Changing an antibody Fv against a toxin-antitoxin protein

The target was the cytotoxic translational repressor of a toxin-antitoxin stability system: MNKINWTSKATKQARKLDRPVRVAIVDAVEQLAEMPDCQNVKALTNHLYGYRLRVGNYRVLFDWDGSIKIVEIQEVRKRDERTY

The starting binder was an antibody Fv: VH: EVQLQQSGGELAKPGASVKMSCKSSGYTFSLYIMHWAKQAAGAGLEWIGYIFPVVGSIAYNAAFKGKATLAADKSSSTAYMAAAALTSEDSAVYYCARSDDPGMDYWGQGTTLTVSS VL: DVLMTQAPLTLPVSLGDQASISCRSSQALPKDPLVSSLEWYLQKPGQSPALLIYKISNRASGVPDRFSGSGSGTDFTLKISRVEAEDLGVYYCFQDREDTDTFGGGTKLEIK

Predicted structure:
């Protein structure tokens, strides 16, 4: 199983979410220990980060290194962002 | 009701270590960031760091790296701050504060640390 | 590191006066509320700090509407439209960014 690490950036983004969204995102991220066998994950080909996990109206951007079995949570962002 | 109960005051000698606690009740402890702050006598608030227990993430103010160590025990809903190699400059009131979306909305009562010979 | 500078350091007022407290950051705060926040805290004599304002301008639960926050970029202001005795104490701004958190140095509101 993969070890899940959160960057400081992602941690602070998660802190600022409404509590129900924060719970949903933390729960969904825990499933990434099973990478690559995960639902709601898409590999990104033109992005700074390798993968995104979809959680409702949010995406979790992360990197996964299967050789060292690490998932690194890089950002938590709202989908369909026009302004912020 | 949300409560943060901090451990009692500490008297320590220079060079010693101390570990203080912040026990929470009335909410799901692990889902909130716990901040720690220092306030020396007659001085302002100084941010030490935070811990986010559910994810195990910890961040420190650079000024407190190597001085302070943060930990959390989810089973007892208790956050801890330890300080090592104490000097008189570490004498202060130390606060814990829970952070939610609005910010640090609940604070402990403070733990007074006095470092003297 | 982001330095938060408050002015004035001491603000003497008469009860019923308007009060204005300034907080300036050494670097602009990002606009995205998932990346940064600016908050105000009041520490009354002998008490722990308490949250007044979050996300620049939102009042915390139970905070009277005579308190208002405003600002953007590097410049932020807390205003009290009509100072009451229970408003006395030390006011701190606090910035929360992805890589640093910082309190301002404090502004003591006192009766002249």
């Amino acid at each position: 199983m993969n070890k899940i690490n959160w960057t400081s950036k992602a941690t602070k983004q998660a802190r600022k979410l409404d509590r129900p969204v924060r719970v949903a995102i933390v729960d969904a991220v825990e499933q990434l220990a099973e990478m690559p066998d995960c639902q709601n994950v898409k590999a990104l080909t033109n992005h700074l980060y390798g993968y995104r996990l979809r959680v409702g109206n949010y995406r979790v951007l992360f990197d996964w290194d299967g050789s060292i079995k690490i998932v690194e949570i890089q950002e938590v962002r709202k989908r369909d962002e026009r302004t912020y | 009701e949300v409560q943060l109960q901090q451990s009692g005051g500490e008297l320590a000698k220079p060079g010693a270590s101390v570990k203080m606690s912040c026990k929470s009740s009335g909410y799901t402890f692990s889902l909130y960031i716990m901040h720690w702050a220092k306030q020396a006598a007659g001085a302002g608030l100084e941010w030490i760091g935070y811990i986010f227990p559910v994810v195990g993430s910890i961040a420190y103010n650079a000024a407190f790296k190597g001085k302070a160590t943060l930990a959390a025990d989810k089973s007892s809903s208790t956050a801890y701050m330890a300080a090592a190699a104490l000097t008189s400059e570490d004498s202060a009131v130390y606060y814990c504060a829970r952070s939610d979306d609005p910010g640090m909305d609940y604070w402990g009562q403070g733990t007074t640390l006095t470092v003297s010979s | 590191d982001v330095l938060m500078t408050q002015a004035p350091l001491t603000l003497p007022v008469s009860l019923g006066d308007q009060a204005s407290i300034s907080c300036r950051s050494s670097q602009a705060l990002p606009k995205d509320p998932l990346v940064s926040s600016l908050e105000w805290y009041l520490q009354k004599p002998g008490q722990s700090p308490a949250l007044l304002i979050y996300k620049i301008s939102n009042r915390a639960s139970g905070v009277p509407d005579r308190f208002s926050g405003s600002g953007s970029g590097t410049d932020f202001t807390l205003k009290i439209s009509r100072v009451e005795a229970e408003d006395l104490g030390v006011y701190y701004c606090f910035q929360d960014r992805e890589d640093t958190d910082t309190f301002g140095g404090g502004t003591k509101l006192e009766i002249k």

Binder residues carry H: for the heavy chain or L: for the light chain, and target residues have no prefix. Numbering runs sequentially along each chain and follows no antibody scheme. All structures and effects on binding came from computation, with no measurement behind them.

The site centred on a basic helical stretch containing K9, K12, R15 and K16. The light chain met it with acids: L:D96 formed salt bridges with K12, R15 and K16, L:E39 with R15, and L:D101 with K12. The heavy chain covered a less polar patch made of W6, T11, V23 and V26, and also reached R15 and R22. Each mutant was built on and compared with the reference, meaning the best design so far, initially the starting Fv.

The first mutant was H:S57A, in CDR-H2, where the serine lay against T11 and hydrogen-bonded to it. The predicted effect was negative, and the mutant could not be placed reliably on the target. Alanine lacks the serine hydroxyl, so the bond to T11 probably helped to position this loop.

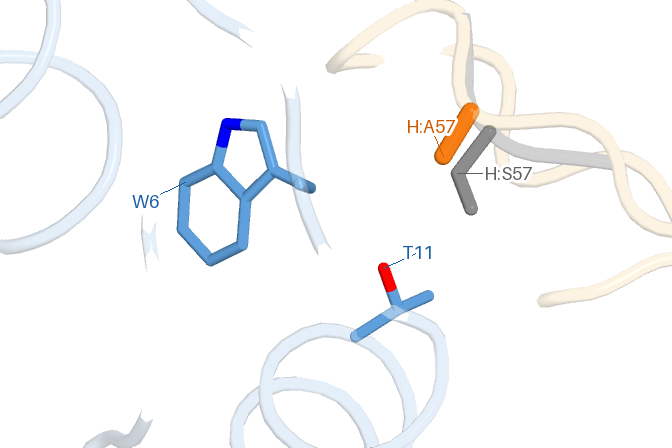
H:S57A is shown near W6 and T11, with the old side chain in gray, the new one in orange and target residues in blue. Dashes in these pictures mark polar contacts in a single prediction; some don't hold up in repeat predictions, and the text doesn't count them.

H:M104F altered a CDR-H3 methionine that had no consistent contact with the target. The modelled interaction stayed about as strong, and the change was not kept. The phenylalanine only grazed R15, and new backbone hydrogen bonds from L:V35 and L:D96 to K16 brought no evident benefit.

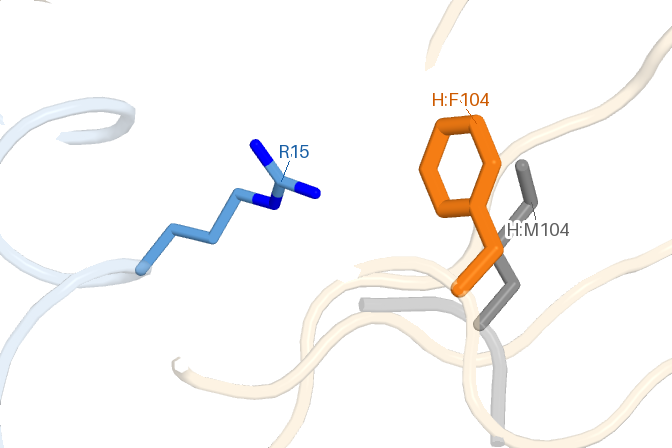
H:M104F is shown beside R15.

In L:K31I/L:E98D, the original CDR-L1 lysine had brushed Y84, while the CDR-L3 glutamate had rested on K9 and made a backbone hydrogen bond to S8. The predicted effect was neutral, so the reference stood. L:I31 made no lasting contact, and L:D98 gained a backbone bond to K12 as L:R97 lost its own. L:V35 and L:D96 again bonded to K16. Gains and losses may simply have balanced.

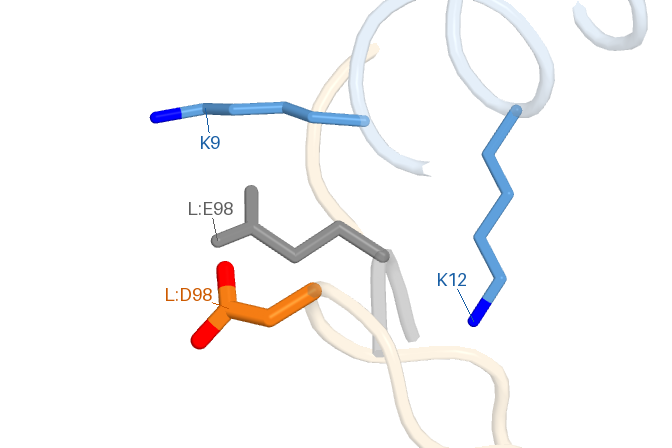
L:E98D is shown with K9 and K12.

H:Y50D/H:S99T replaced a CDR-H2 tyrosine packed against T11 and K12, and a CDR-H3 serine that touched and hydrogen-bonded to R15. The pair was predicted to diminish binding, and no dependable binding geometry emerged. Aspartate may have been too small to replace the ring, even near a lysine, or the extra methyl of threonine may have crowded R15.

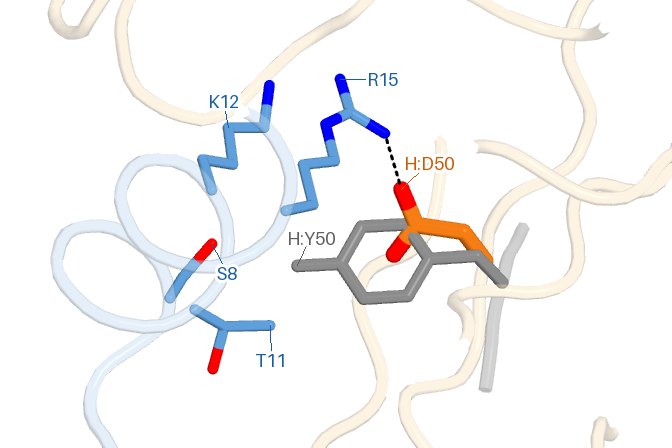
H:Y50D is shown among S8, T11, K12 and R15.

Next came H:I33M/L:D99E. The CDR-H1 isoleucine had leaned on R15, and the CDR-L3 aspartate had only skimmed K12. The modelled interaction got much stronger, and this mutant became the reference. Both new residues kept those same contacts, but H:F52 now packed against A14 and R15 and L:L34 against L17, while L:D96 lost its bridge to K12. A flexible, unbranched methionine may have let neighbouring residues settle around R15, although the gain cannot be assigned to either change alone.

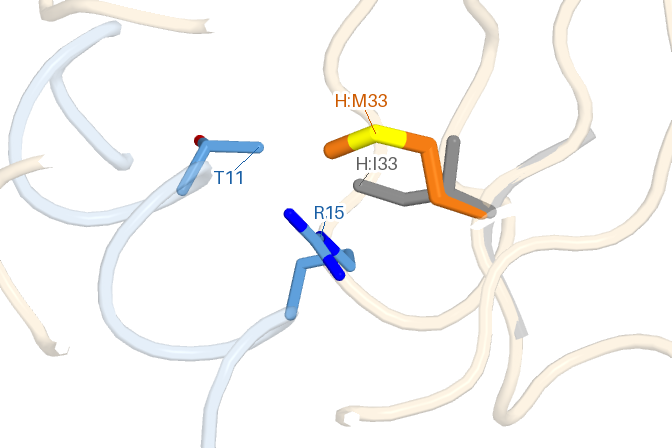
H:I33M is shown with T11 and R15.

H:L31Y/H:D101T changed two heavy-chain loops. In CDR-H1, the leucine had touched V23 and made a backbone hydrogen bond to R22. In CDR-H3, the aspartate had made a backbone bond to R15 and lain against K16, close to the like charge of D18. The predicted effect was negative. H:Y31 kept the old contacts, reached V26 and hydrogen-bonded to D27, while H:T101 shifted to L17 and bonded to its backbone. However, H:F52 came away from A14 and R15, and H:S99 no longer packed against R15. The new contacts seem to have cost a good fit at the centre of the site.

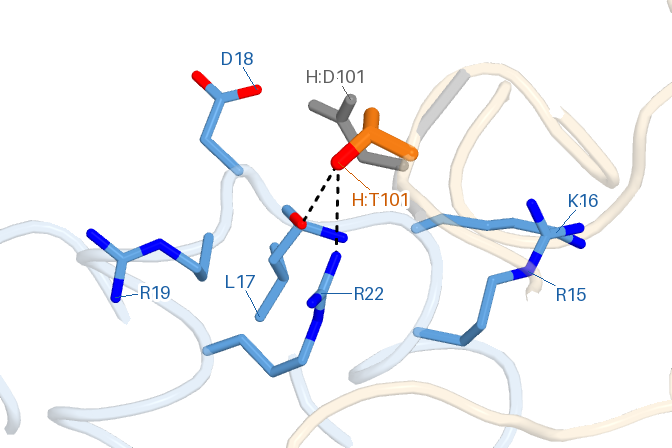
H:D101T is shown with R15, K16, L17, D18, R19 and R22.

H:S57I returned to the serine that hydrogen-bonded to T11. This time the modelled interaction got much weaker, and the complex had no trustworthy arrangement. Since both a small and a large nonpolar replacement did poorly, the hydroxyl probably mattered, with the bulk of isoleucine perhaps adding a further penalty.

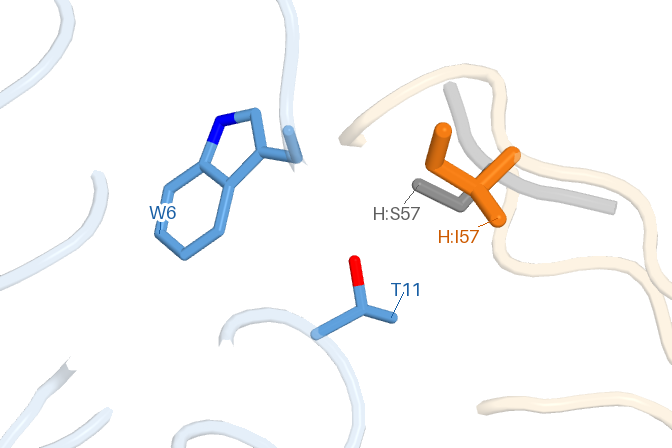
H:S57I is shown next to W6 and T11.

L:S37W put a tryptophan in CDR-L1, where serine had lightly touched R15 and K16. The change was predicted to diminish binding. The tryptophan found no stable partner on the target, which suggests that its large ring could not be accommodated in a useful orientation.

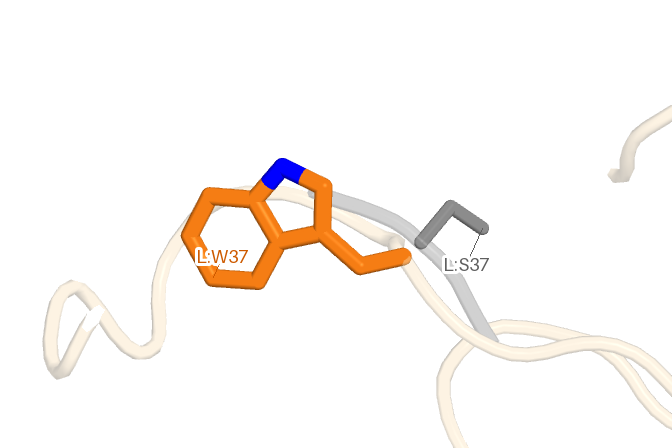
L:S37W is shown with the old binder overlaid on the new pose and no target residue near enough to draw.

H:D101E/H:D105V changed two CDR-H3 aspartates, the first contacting R15 and K16 near D18, the second without a regular target partner. Predicted binding was essentially unchanged, and neither change was retained. H:E101 bonded to R15 backbone to backbone and touched K16 and L17, while H:V105 stayed out of contact. The longer acid still sat near D18, so any repulsion there probably persisted.

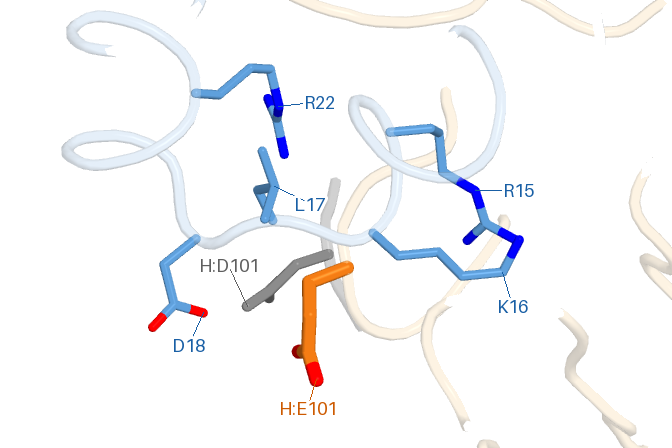
H:D101E is shown with R15, K16, L17, D18 and R22.

In L:S36R/L:E39D, both in CDR-L1, the serine had grazed K16 and the glutamate had formed a salt bridge with R15. The predicted effect was again neutral, leaving the reference in place. The arginine also only grazed K16, and the shorter acid no longer reached R15. Elsewhere, L:D32 gained a hydrogen bond to Q13 and L:D96 recovered its bridge to K12, which may have offset the loss.

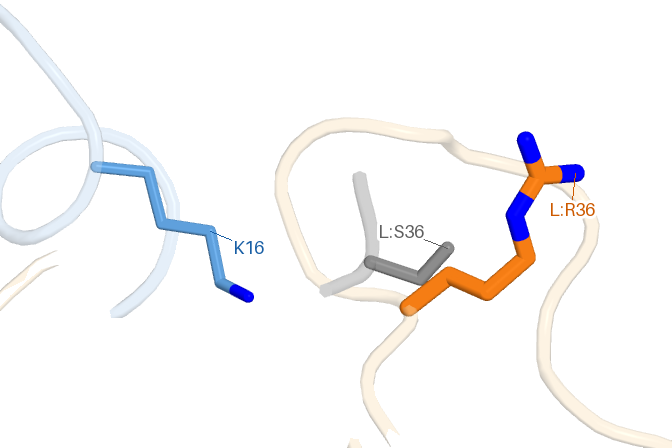
L:S36R is shown beside K16.

L:E39Q replaced that same partner of R15 with an amide of similar size. The modelled interaction got weaker. Glutamine made only glancing contact with R15. Aspartate had been tolerated without a direct bridge, so negative charge in this region may have counted for more than the bridge itself, though the accompanying L:S36R clouds that comparison.

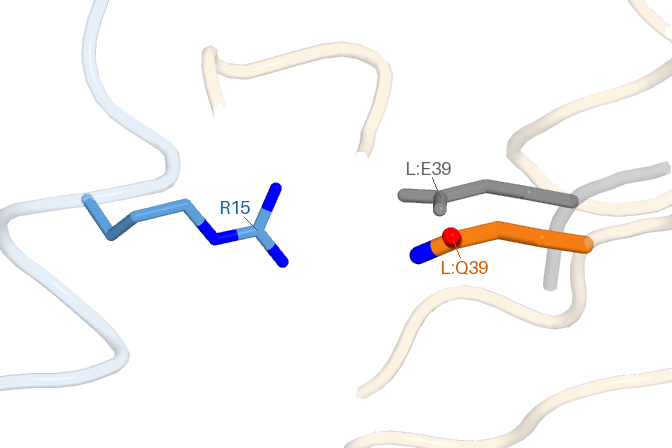
L:E39Q is shown beside R15.

H:R98Q/L:T100Q replaced a CDR-H3 arginine with no sustained target contact and a CDR-L3 threonine with a backbone hydrogen bond to K12. Together they were predicted to diminish binding. H:Q98 remained off the target, and L:Q100 merely brushed K12. H:H35 gained contact with R15, but H:F52 and H:S99 lost their packing against it. Either change might have reshaped the loops, since even a residue outside the interface can support those within it.

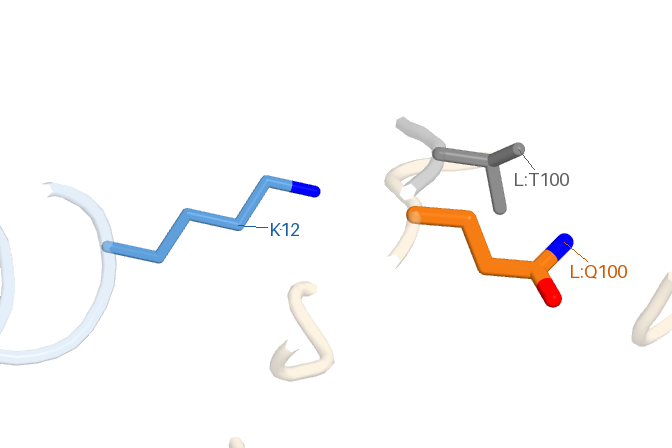
L:T100Q is shown with K12.

L:D96E lengthened a CDR-L3 acid that, in the reference, formed salt bridges with R15 and K16. The predicted effect was positive, and the change was carried into a new reference. The glutamate kept the bridge to R15, gave up the one to K16 and packed against K12, while L:L34 reached Q13. H:D101 was also no longer close to D18. The extra methylene probably allowed a better fit while preserving the charge, enough to outweigh some lost CDR-H3 contact with R15.

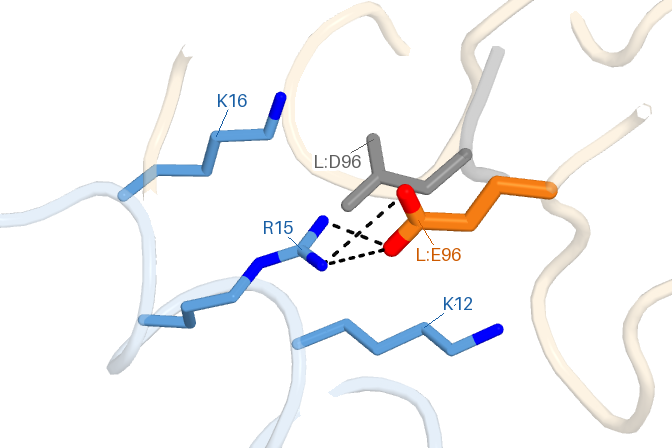
L:D96E is shown among K12, R15 and K16.

H:F52G removed the CDR-H2 ring that lay across T11 and R15. The predicted effect was strongly negative, and the placement of the Fv became uncertain. Glycine offers no side chain for packing and makes a loop more flexible, so it likely left a gap in the middle of the interface.

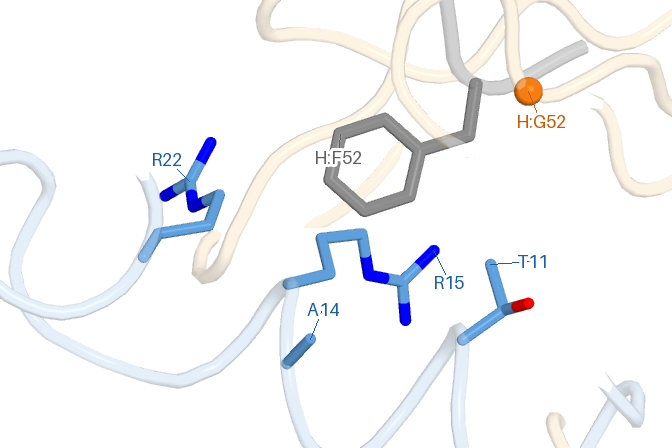
H:F52G is shown with T11, A14, R15 and R22.

In H:V54Y/L:K31V, the CDR-H2 valine had packed against V26 and the CDR-L1 lysine had skimmed Y84. The modelled interaction got far weaker. H:Y54 still touched V26, L:V31 had no persistent contact, and H:Y50 gained a hydrogen bond to S8, so the contacts do not explain the drop. The similar L:K31I had been tolerated in an earlier pair, making the bulky tyrosine the likelier cause, though an unproven one.

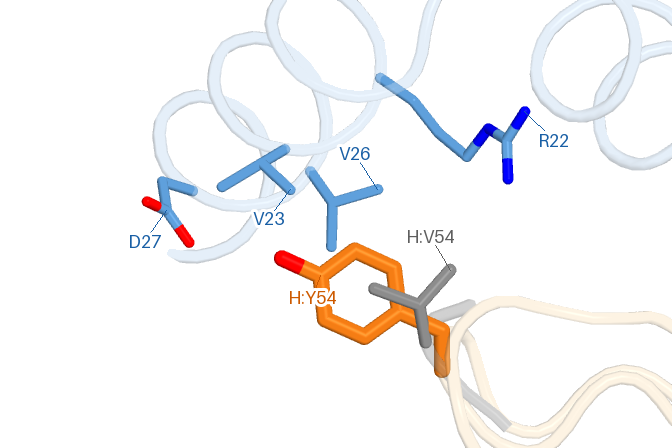
H:V54Y is shown with R22, V23, V26 and D27.

H:V55I/L:T100E altered a CDR-H2 valine resting on W6 and the CDR-L3 threonine, which by now only grazed K12. The pair was predicted neither to boost nor to diminish binding appreciably, and was not kept. The isoleucine touched T11 and V26 as well as W6, whereas the glutamate found no steady partner. Either the added packing was worth little or the light-chain change cancelled it.

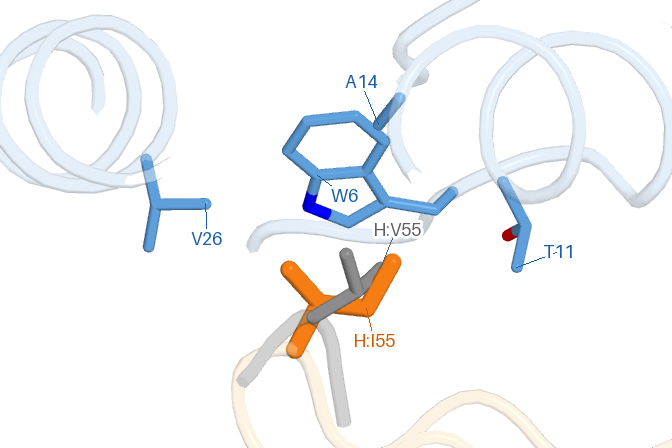
H:V55I is shown with W6, T11, A14 and V26.

H:V55L/L:S37D changed the same valine on W6, along with the CDR-L1 serine, which no longer had a consistent target contact. This mutant was predicted to boost binding and became the reference. The leucine packed against W6 and T11, and the aspartate lightly touched K16. L:P33 gained a backbone hydrogen bond to K16, while H:Y50 lost its packing against K12. Leucine may have filled the nonpolar patch better, and a small acid may have suited the nearby lysine, but their contributions were not separated.

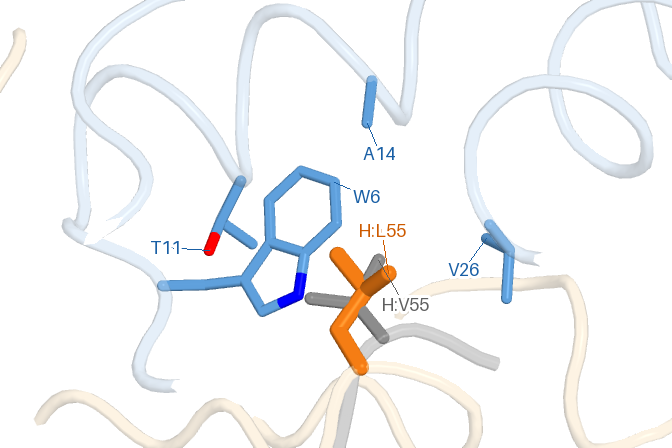
H:V55L is shown with W6, T11, A14 and V26.

That reference was the best design overall, carrying H:I33M/H:V55L/L:S37D/L:D96E/L:D99E. Its modelled interaction was much stronger than that of the starting Fv, and its interface was predicted with confidence.

Its sequence was: VH: EVQLQQSGGELAKPGASVKMSCKSSGYTFSLYMMHWAKQAAGAGLEWIGYIFPVLGSIAYNAAFKGKATLAADKSSSTAYMAAAALTSEDSAVYYCARSDDPGMDYWGQGTTLTVSS VL: DVLMTQAPLTLPVSLGDQASISCRSSQALPKDPLVSDLEWYLQKPGQSPALLIYKISNRASGVPDRFSGSGSGTDFTLKISRVEAEDLGVYYCFQEREETDTFGGGTKLEIK

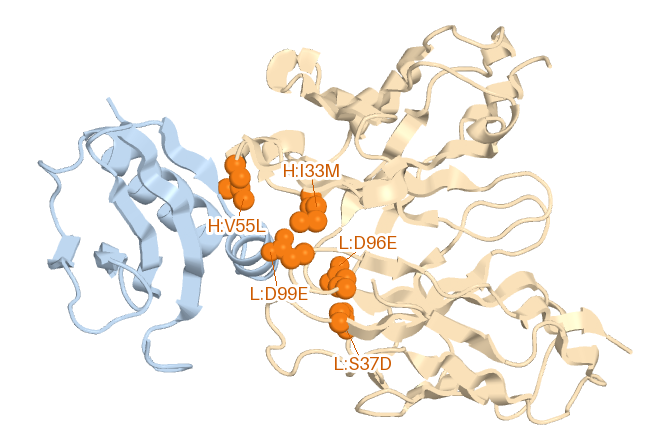
The final complex is shown with the target in pale blue, the binder in pale orange and the side chains that differ from the start as orange spheres.

Taken together, the predictions favored a heavy chain that packed closely from W6 and T11 across to R15. That meant an aromatic ring at H:F52, a small hydrogen-bonding side chain at H:S57, and probably the ring of H:Y50. Medium-sized nonpolar residues suited the surrounding positions, with H:M33 on R15, H:L55 on W6 and T11, H:V54 on V26 and H:L31 on V23, although the evidence for each came from paired changes.

Against the basic residues, the predictions favored acids, most clearly glutamate at L:E96 facing R15, along with a retained negative charge at L:E39. In the final model, L:E98 also paired with K9, L:D101 with K12, L:D32 with R77 and H:D100 with R22. The changes to avoid were removing the H:F52 ring or the H:S57 hydroxyl, neutralizing L:E39, and placing a large aromatic residue at light-chain position 37 or, less certainly, at H:V54. Extra contacts alone were a poor guide to predicted binding, and were best judged alongside what the rest of the interface gave up.